The site on this universal stress protein from Dialister poses a mixed chemical problem: nonpolar side chains lie across loops and helices, with charged groups of both signs nearby. A binder has to cover the greasy surface while leaving those charges paired or in water.

Target sequence: MTKDGGIKKVIIPVDGSGASENAFHAGIELAGKYGAEILLLNVVDATEMIDPINKMMISDEYRKAIKEKGEELLASLAAEIPKTMSHKEMVLIGVPGPMIAALANEEEGTAVVMGNSGKGALSSFITGSVSLYVVHHAKGPVVIIK

Starting minibinder, 78 residues: SRAAEAVLERFLREHGVPTDPDSIREFFASNPDALEDLLLLVFAAFMERGRKEGDEEEAMESSERFLRAMLKLLREAQ

Backbone model:
């Protein structure tokens, strides 16, 4: 199906870094060529915020602030998407590699276009590790943009 | 998977959620933030196990499998 059906959906993970902005532009171009819908995705890495003893380290107030910042990032990028192209935006908090791969594998004909690296040094999943995980675990095409 | 099931069972118990599929689907449909929290707790449980055995990638893979299973469960309510 994926080879024969073409690309029907393009997931574009972004985090505000230059690499993710380059991936955004490449992903738009790819989606345009296939008439694919776009999922513009921000996954905020929260793996270092967990305390198993306290069970939840993310307050409702802090979660709202994180989600609002992600939504602002996605809204600014979505404004650049041609009006004729179908798109959705999603902010998630969690474990970036696994979440991106799981979403990519939910339906056939899904491609991922993502940057080689992310922002910041505060997460072990930003530089290379997220893109490596997705390349190894997504069933469809993965395009890595520097 | 047994570790992830134990975490889920404890999570549901602590939130007063019965363990039948319909109750689980209704809870997470009404509380999407809780699914994010649950996944993070599952990842943390696998990371603790992985540290003793030295495999962070296995923890990520197990977390991905758990998430896919949960998405399937929630999708079946439609």
């Amino acid at each position: 199906m994926t080879k024969d059906g073409g690309i029907k959906k393009v997931i574009i993970p972004v985090d505000g870094s230059g690499a993710s902005e380059n991936a955004f532009h490449a992903g738009i171009e790819l989606a345009g060529k296939y008439g694919a819908e776009i999922l513009l995705l921000n996954v905020v890495d929260a793996t270092e915020m967990i305390d198993p003893i306290n069970k939840m380290m993310i307050s409702d107030e802090y979660r709202k602030a994180i989600k609002e910042k992600g939504e602002e990032l996605l809204a600014s990028l979505a404004a650049e998407i041609p009006k004729t192209m179908s798109h959705k935006e999603m902010v998630l908090i969690g474990v970036p590699g696994p979440m991106i791969a799981a979403l990519a594998n939910e339906e056939e004909g899904t491609a991922v276009v993502m940057g080689n690296s992310g922002k910041g040094a505060l997460s072990s999943f930003i530089t290379g590790s997220v893109s490596l995980y997705v390349v190894h675990h997504a069933k469809g095409p993965v395009v890595i943009i520097k | 998977s047994r570790a992830a099931e134990a975490v889920l069972e404890r999570f549901l118990r602590e939130h007063g959620v019965p363990t039948d599929p319909d109750s689980i689907r209704e809870f997470f449909a009404s509380n999407p933030d809780a699914l994010e929290d649950l996944l993070l707790l599952v990842f943390a449980a696998f990371m603790e196990r992985g540290r003793k055995e030295g495999d962070e990638e296995e923890a990520m893979e197990s977390s991905e499998r758990f998430l896919r299973a949960m998405l399937k469960l929630l999708r079946e309510a439609q």

The complexes are modeled, and the binding outcomes are predictions drawn from them, not measurements. The binder meets the target mainly through helices 3 and 4. Each candidate makes substitutions in the parent, the best binder so far, and only a predicted improvement replaces that parent.

## Candidate 1

Substituting L to V at position 40 and A to L at position 44 reduces predicted affinity. On helix 3, the shorter V40 leaves target I50 for A46 and I93, while L44 keeps target I50 and trades P52 for T47. Binder E14 also loses its salt bridge to target K55. The redistributed bulk may fit these loops less well.

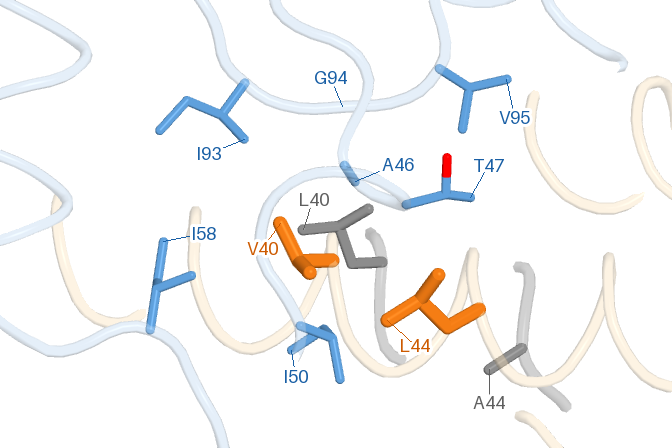
Substitutions L to V at 40 and A to L at 44 (old gray, new orange), with target residues including A46, T47, I50 and I93 in blue. In every panel, a dashed line is a polar contact in that particular model; the text follows the consensus of the predictions, so the two can differ.

## Candidate 2

Relative to the parent, D to T at position 33 with E to A at position 61 gives an equivalent predicted binder. T33, on helix 3, rests against target R63, which the aspartate only grazes. On helix 4, A61 gives up the hydrogen bond and packing with target H137. Either that contact is worth little or gains elsewhere offset it.

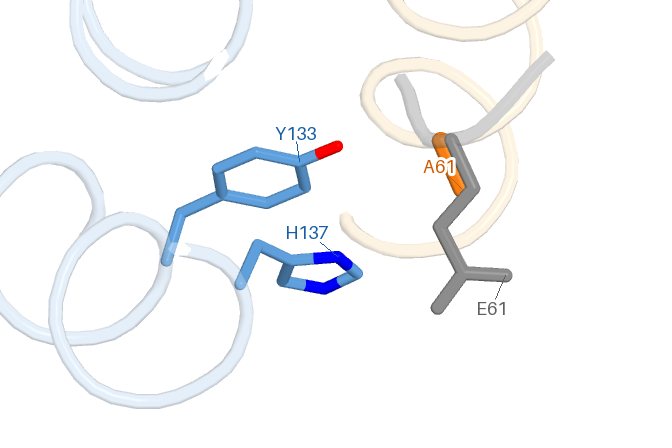
E to A at 61, with target Y133 and H137.

## Candidate 3

The variant with D to P at position 37 and F to L at position 43 should bind far less tightly than the parent. L43 still meets target V95, but the binder shifts, and its positions 36 and 37 both lose salt bridges to target R63. Proline removes a charge and may also distort helix 3.

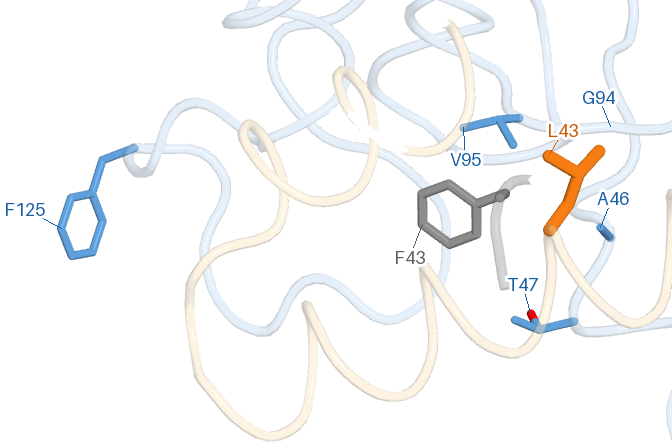
F to L at 43, with target T47, G94 and V95.

## Candidate 4

Substituting E to L at position 64 and R to S at position 75 sharply reduces predicted affinity. The model finds no reliable placement. In the parent's helix 4, E64 hydrogen-bonds to target Y133 and R75 pairs with target E106. Neither replacement can reproduce its predecessor's bond, a plausible cause.

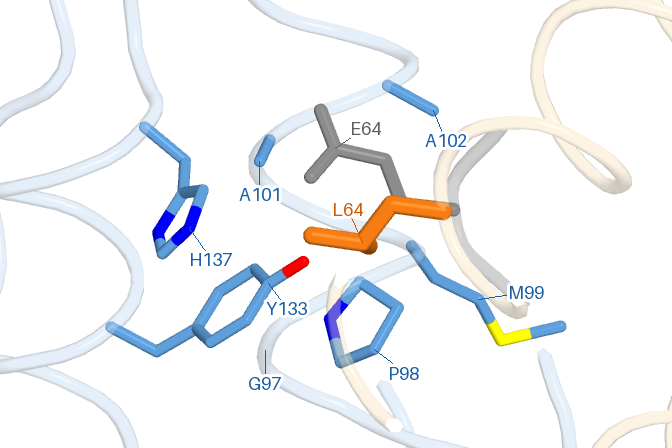
E to L at 64 on the parent's pose, with target P98 and Y133.

## Candidate 5

R to E at position 10 with F to Y at position 43 leaves the binder about equal to the parent in predicted affinity. On helix 1, E10 turns a like-charge encounter with target K55 into a salt bridge. Y43 keeps target V95 and adds T47. These favorable-looking contacts do not explain the lack of gain.

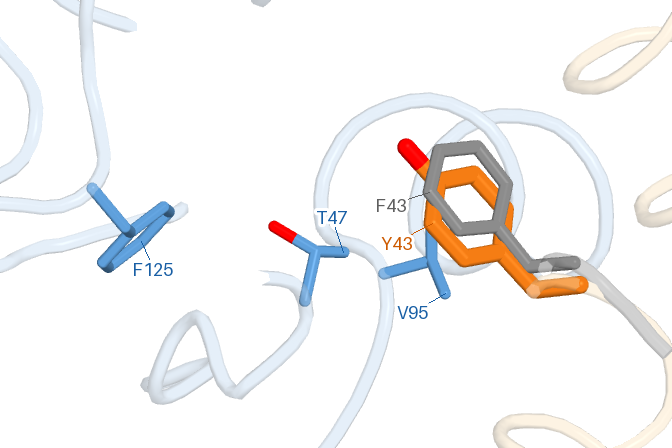
F to Y at 43, with target T47, V95 and F125.

## Candidate 6

With E to D at position 36 and M to F at position 60, binding is expected to be much weaker. The shorter D36 holds target K67 but loses R63 and I93, suggesting that reach matters as well as charge. F60, on helix 4, exchanges target F125 for V95, and its rigid ring may share the blame.

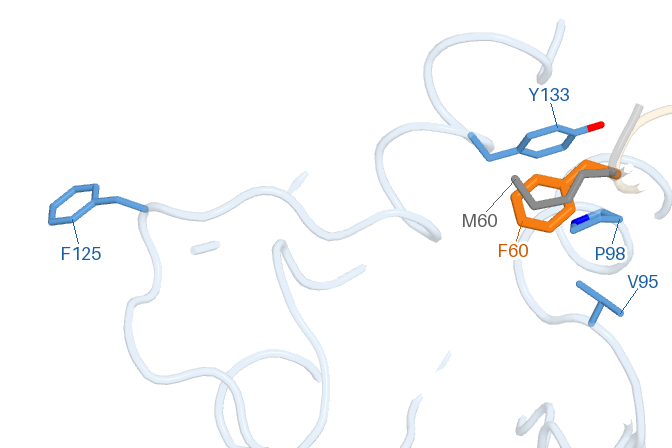
M to F at 60, with target V95, P98, F125 and Y133.

## Candidate 7

Substituting E to R at position 36 and E to P at position 56 greatly lowers predicted affinity. No dependable complex emerges. Arginine would face target R63 and K67 with a repelling charge, while proline replaces a residue lying against target F125 and could disturb helix 4.

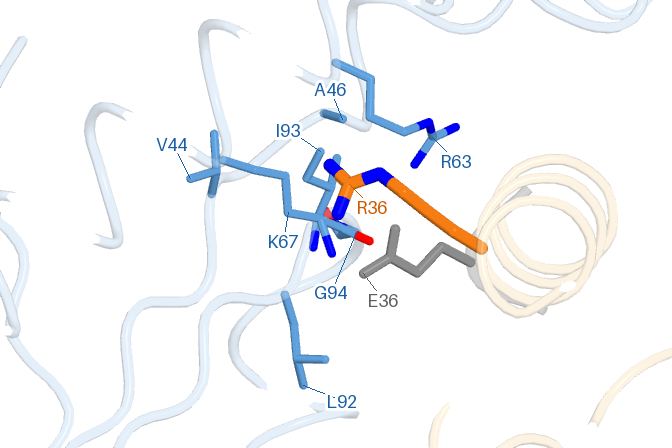
E to R at 36 on the parent's pose, with target R63, K67 and I93.

## Candidate 8

Relative to the parent, L to D at position 71 with R to N at position 75 makes a far poorer predicted binder. Its placement is uncertain. Both original helix 4 residues contact target E106, so the pair removes a salt bridge and probably sets one acid beside another.

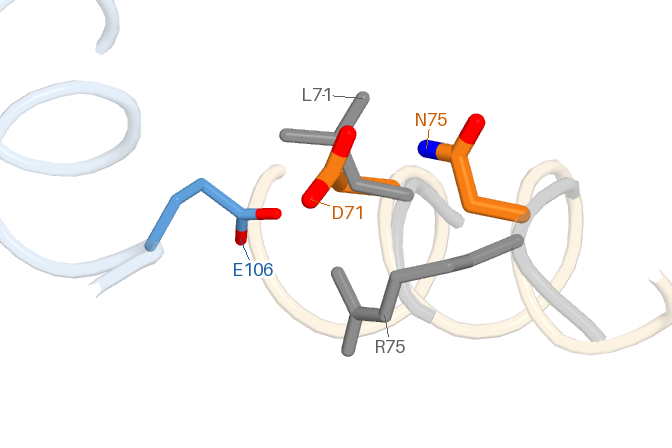
L to D at 71 and R to N at 75 on the parent's pose, with target E106.

## Candidate 9

The variant with L to F at position 41 and L to I at position 67 should bind more tightly than the parent. On helix 3, L41 only brushes target I50, whereas the larger F41 lies against target K55 and M56. On helix 4, I67 keeps target M99 and A102 and adds P98. Broader nonpolar packing at either spot could explain the gain. This becomes the parent.

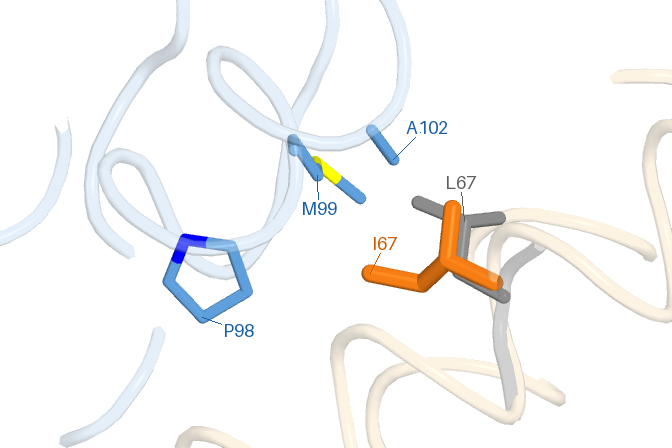
L to I at 67, with target P98, M99 and A102.

## Candidate 10

Substituting L to F at position 40 and F to R at position 43 severely reduces predicted affinity. The binder has no clear docking position. The parent's L40 nestles among target A46, I50, M56 and G94, where a ring may not fit, and arginine would bring charge against target T47 and V95.

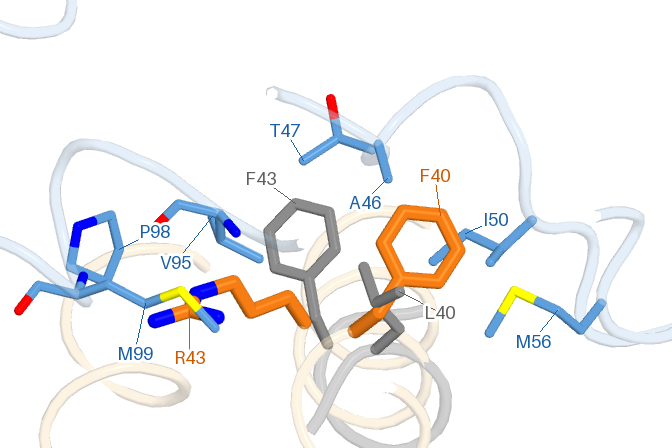
L to F at 40 and F to R at 43 on the parent's pose, with target A46, T47, I50, M56 and V95.

## Candidate 11

Relative to the parent, F to Y at position 43 with M to L at position 60 makes a better predicted binder. Y43 retains target T47 and V95. L60 keeps its packing and backbone hydrogen bond with target Y133 but releases V95 and P98. Binder F41 gains target N54 and binder E57 bonds to target H137, while binder A44 loses its packing.

Tyrosine also appears in the neutral candidate 5, but with a different partner and parent, so neither substitution can take sole credit. Both carry forward into the new parent.

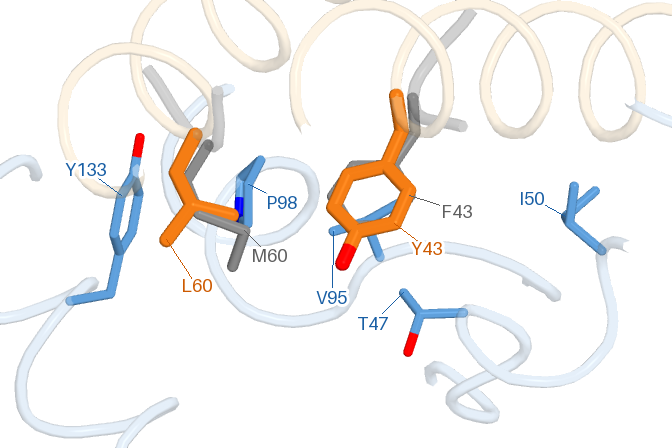
M to L at 60 and F to Y at 43, with target T47, V95, P98 and Y133.

## Candidate 12

With A to G at position 59 and S to A at position 62, the binder is expected to hold less tightly. Neither helix 4 position contacts the target consistently, before or after, and the mixed changes elsewhere offer no clear explanation. Glycine may make the helix less stable.

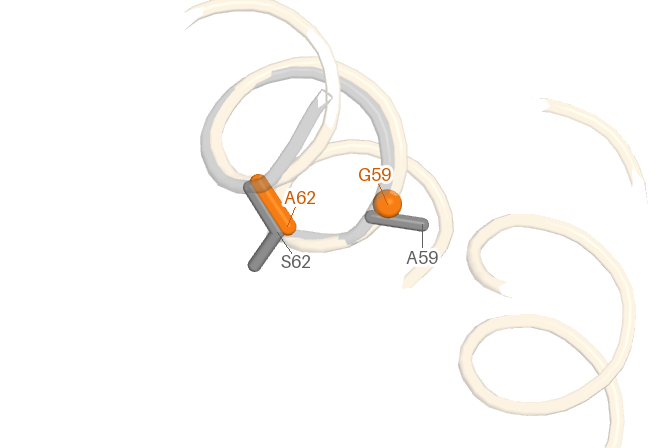
A to G at 59 and S to A at 62, with no target residue close enough to draw.

## Candidate 13

Substituting L to A at position 40 and Y to F at position 43 strongly reduces predicted affinity. A40 keeps target I50 but exchanges A46, M56 and G94 for M49 and M57. F43 loses target T47, and binder E36 loses its hydrogen bond to the backbone of target I93. Alanine probably underfills the space, though the missing hydroxyl may contribute.

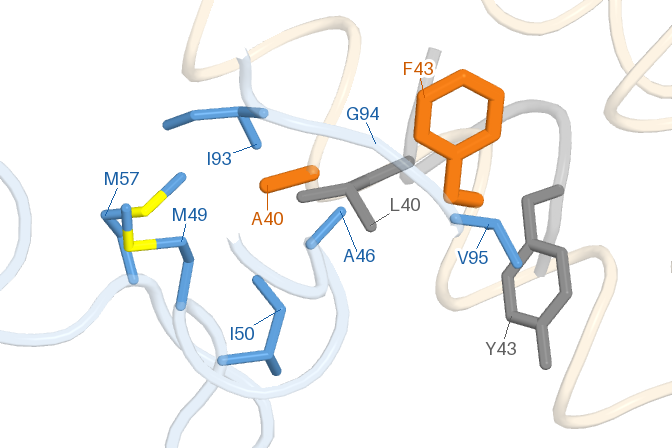
L to A at 40 and Y to F at 43, with target A46, M49, I50, M57 and V95.

## Candidate 14

Against the parent, E to I at position 36 with L to A at position 71 gives a much poorer predicted binder. The modeled arrangement is unreliable. Isoleucine cannot form salt bridges with target R63 and K67, and alanine offers less surface to target E106; either loss could matter.

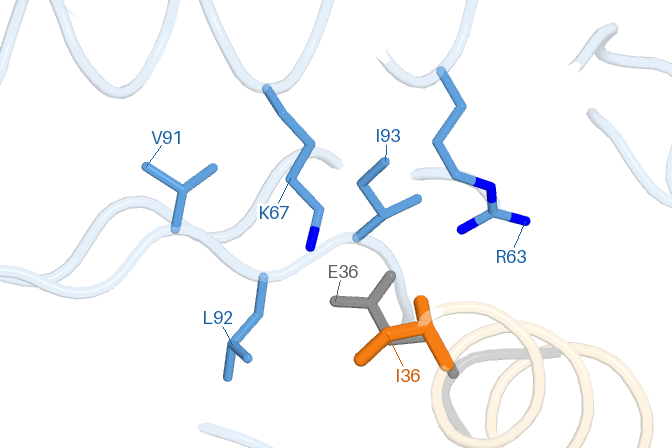
E to I at 36 on the parent's pose, with target R63, K67 and I93.

## Candidate 15

The variant with L to I at position 40 and F to L at position 41 should bind less tightly than the parent. I40 swaps target M56 for I93. L41 meets target M57 in place of the ring's I50, N54 and M56, and binder E57 loses its bond to target H137. Thinner coverage of the target loop is a likely cause.

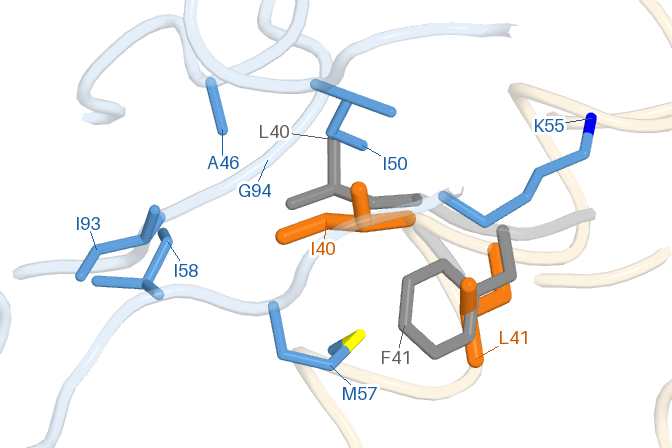
L to I at 40 and F to L at 41, with target A46, I50, M57 and I93.

## Candidate 16

Substituting E to D at position 61 and E to R at position 64 cuts predicted affinity steeply. No convincing binding mode is found. The shorter D61 may fall short of target H137, and arginine may be too bulky where E64 fits against target P98, A102 and Y133.

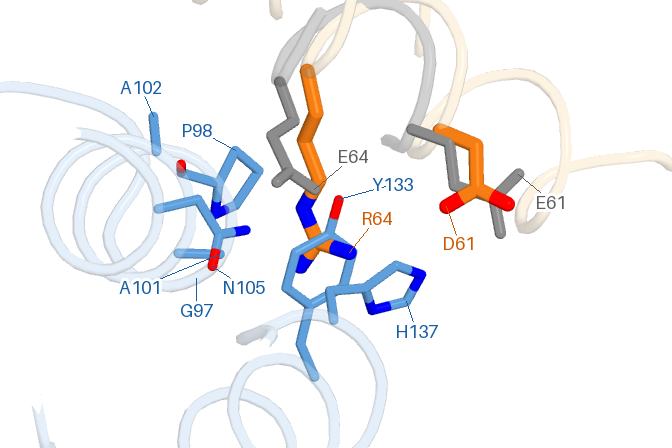
E to R at 64 and E to D at 61 on the parent's pose, with target P98, Y133 and H137.

## Candidate 17

Relative to the parent, E to P at position 64 with I to Q at position 67 makes a far weaker predicted binder. The model cannot place it with confidence. Proline removes the group that bonds to target Y133 and may kink helix 4, while glutamine would put a polar amide on target P98, M99 and A102.

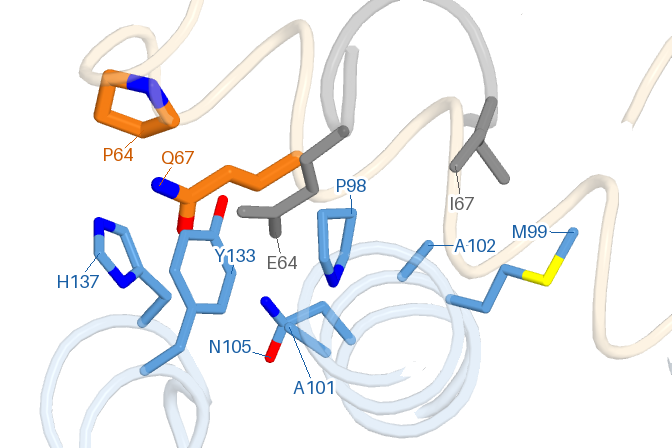
I to Q at 67 and E to P at 64 on the parent's pose, with target P98, M99, A102 and Y133.

## The resulting design

The best design is candidate 11, predicted to bind far better than the start. It carries L to F at position 41, F to Y at position 43, M to L at position 60 and L to I at position 67.

Final sequence: SRAAEAVLERFLREHGVPTDPDSIREFFASNPDALEDLLLFVYAAFMERGRKEGDEEEALESSERFIRAMLKLLREAQ

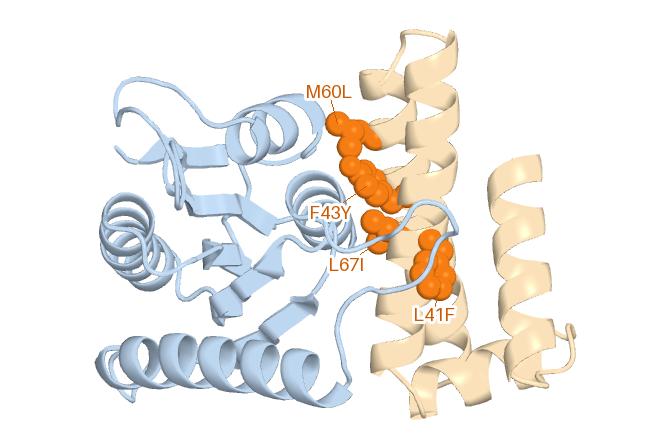
The final complex, with the target pale blue, the binder pale orange and side chains that differ from the start as orange spheres.

Substitutions come in pairs throughout, so preferences at single positions are inferences. On binder helix 3, the predictions favor leucine at 40 and an aromatic ring at 41 against the target loop bearing I50 and M56, with another ring at 43 over target T47 and V95. Binder E36 and D37 supply acids for the target's R63 and K67 patch.

On helix 4, they favor aliphatic side chains at 60, beside target Y133, and at 67, over target P98, M99 and A102. Glutamate at 64 bonds to target Y133, while leucine at 71 and arginine at 75 engage target E106. The bond from binder E61 to target H137 appears more negotiable.

The predictions disfavor pairs that shorten or remove the acid at 36, resize or reshape the leucine at 40, replace the residues at 64, 71 or 75, or put proline or glycine into the contacting helices.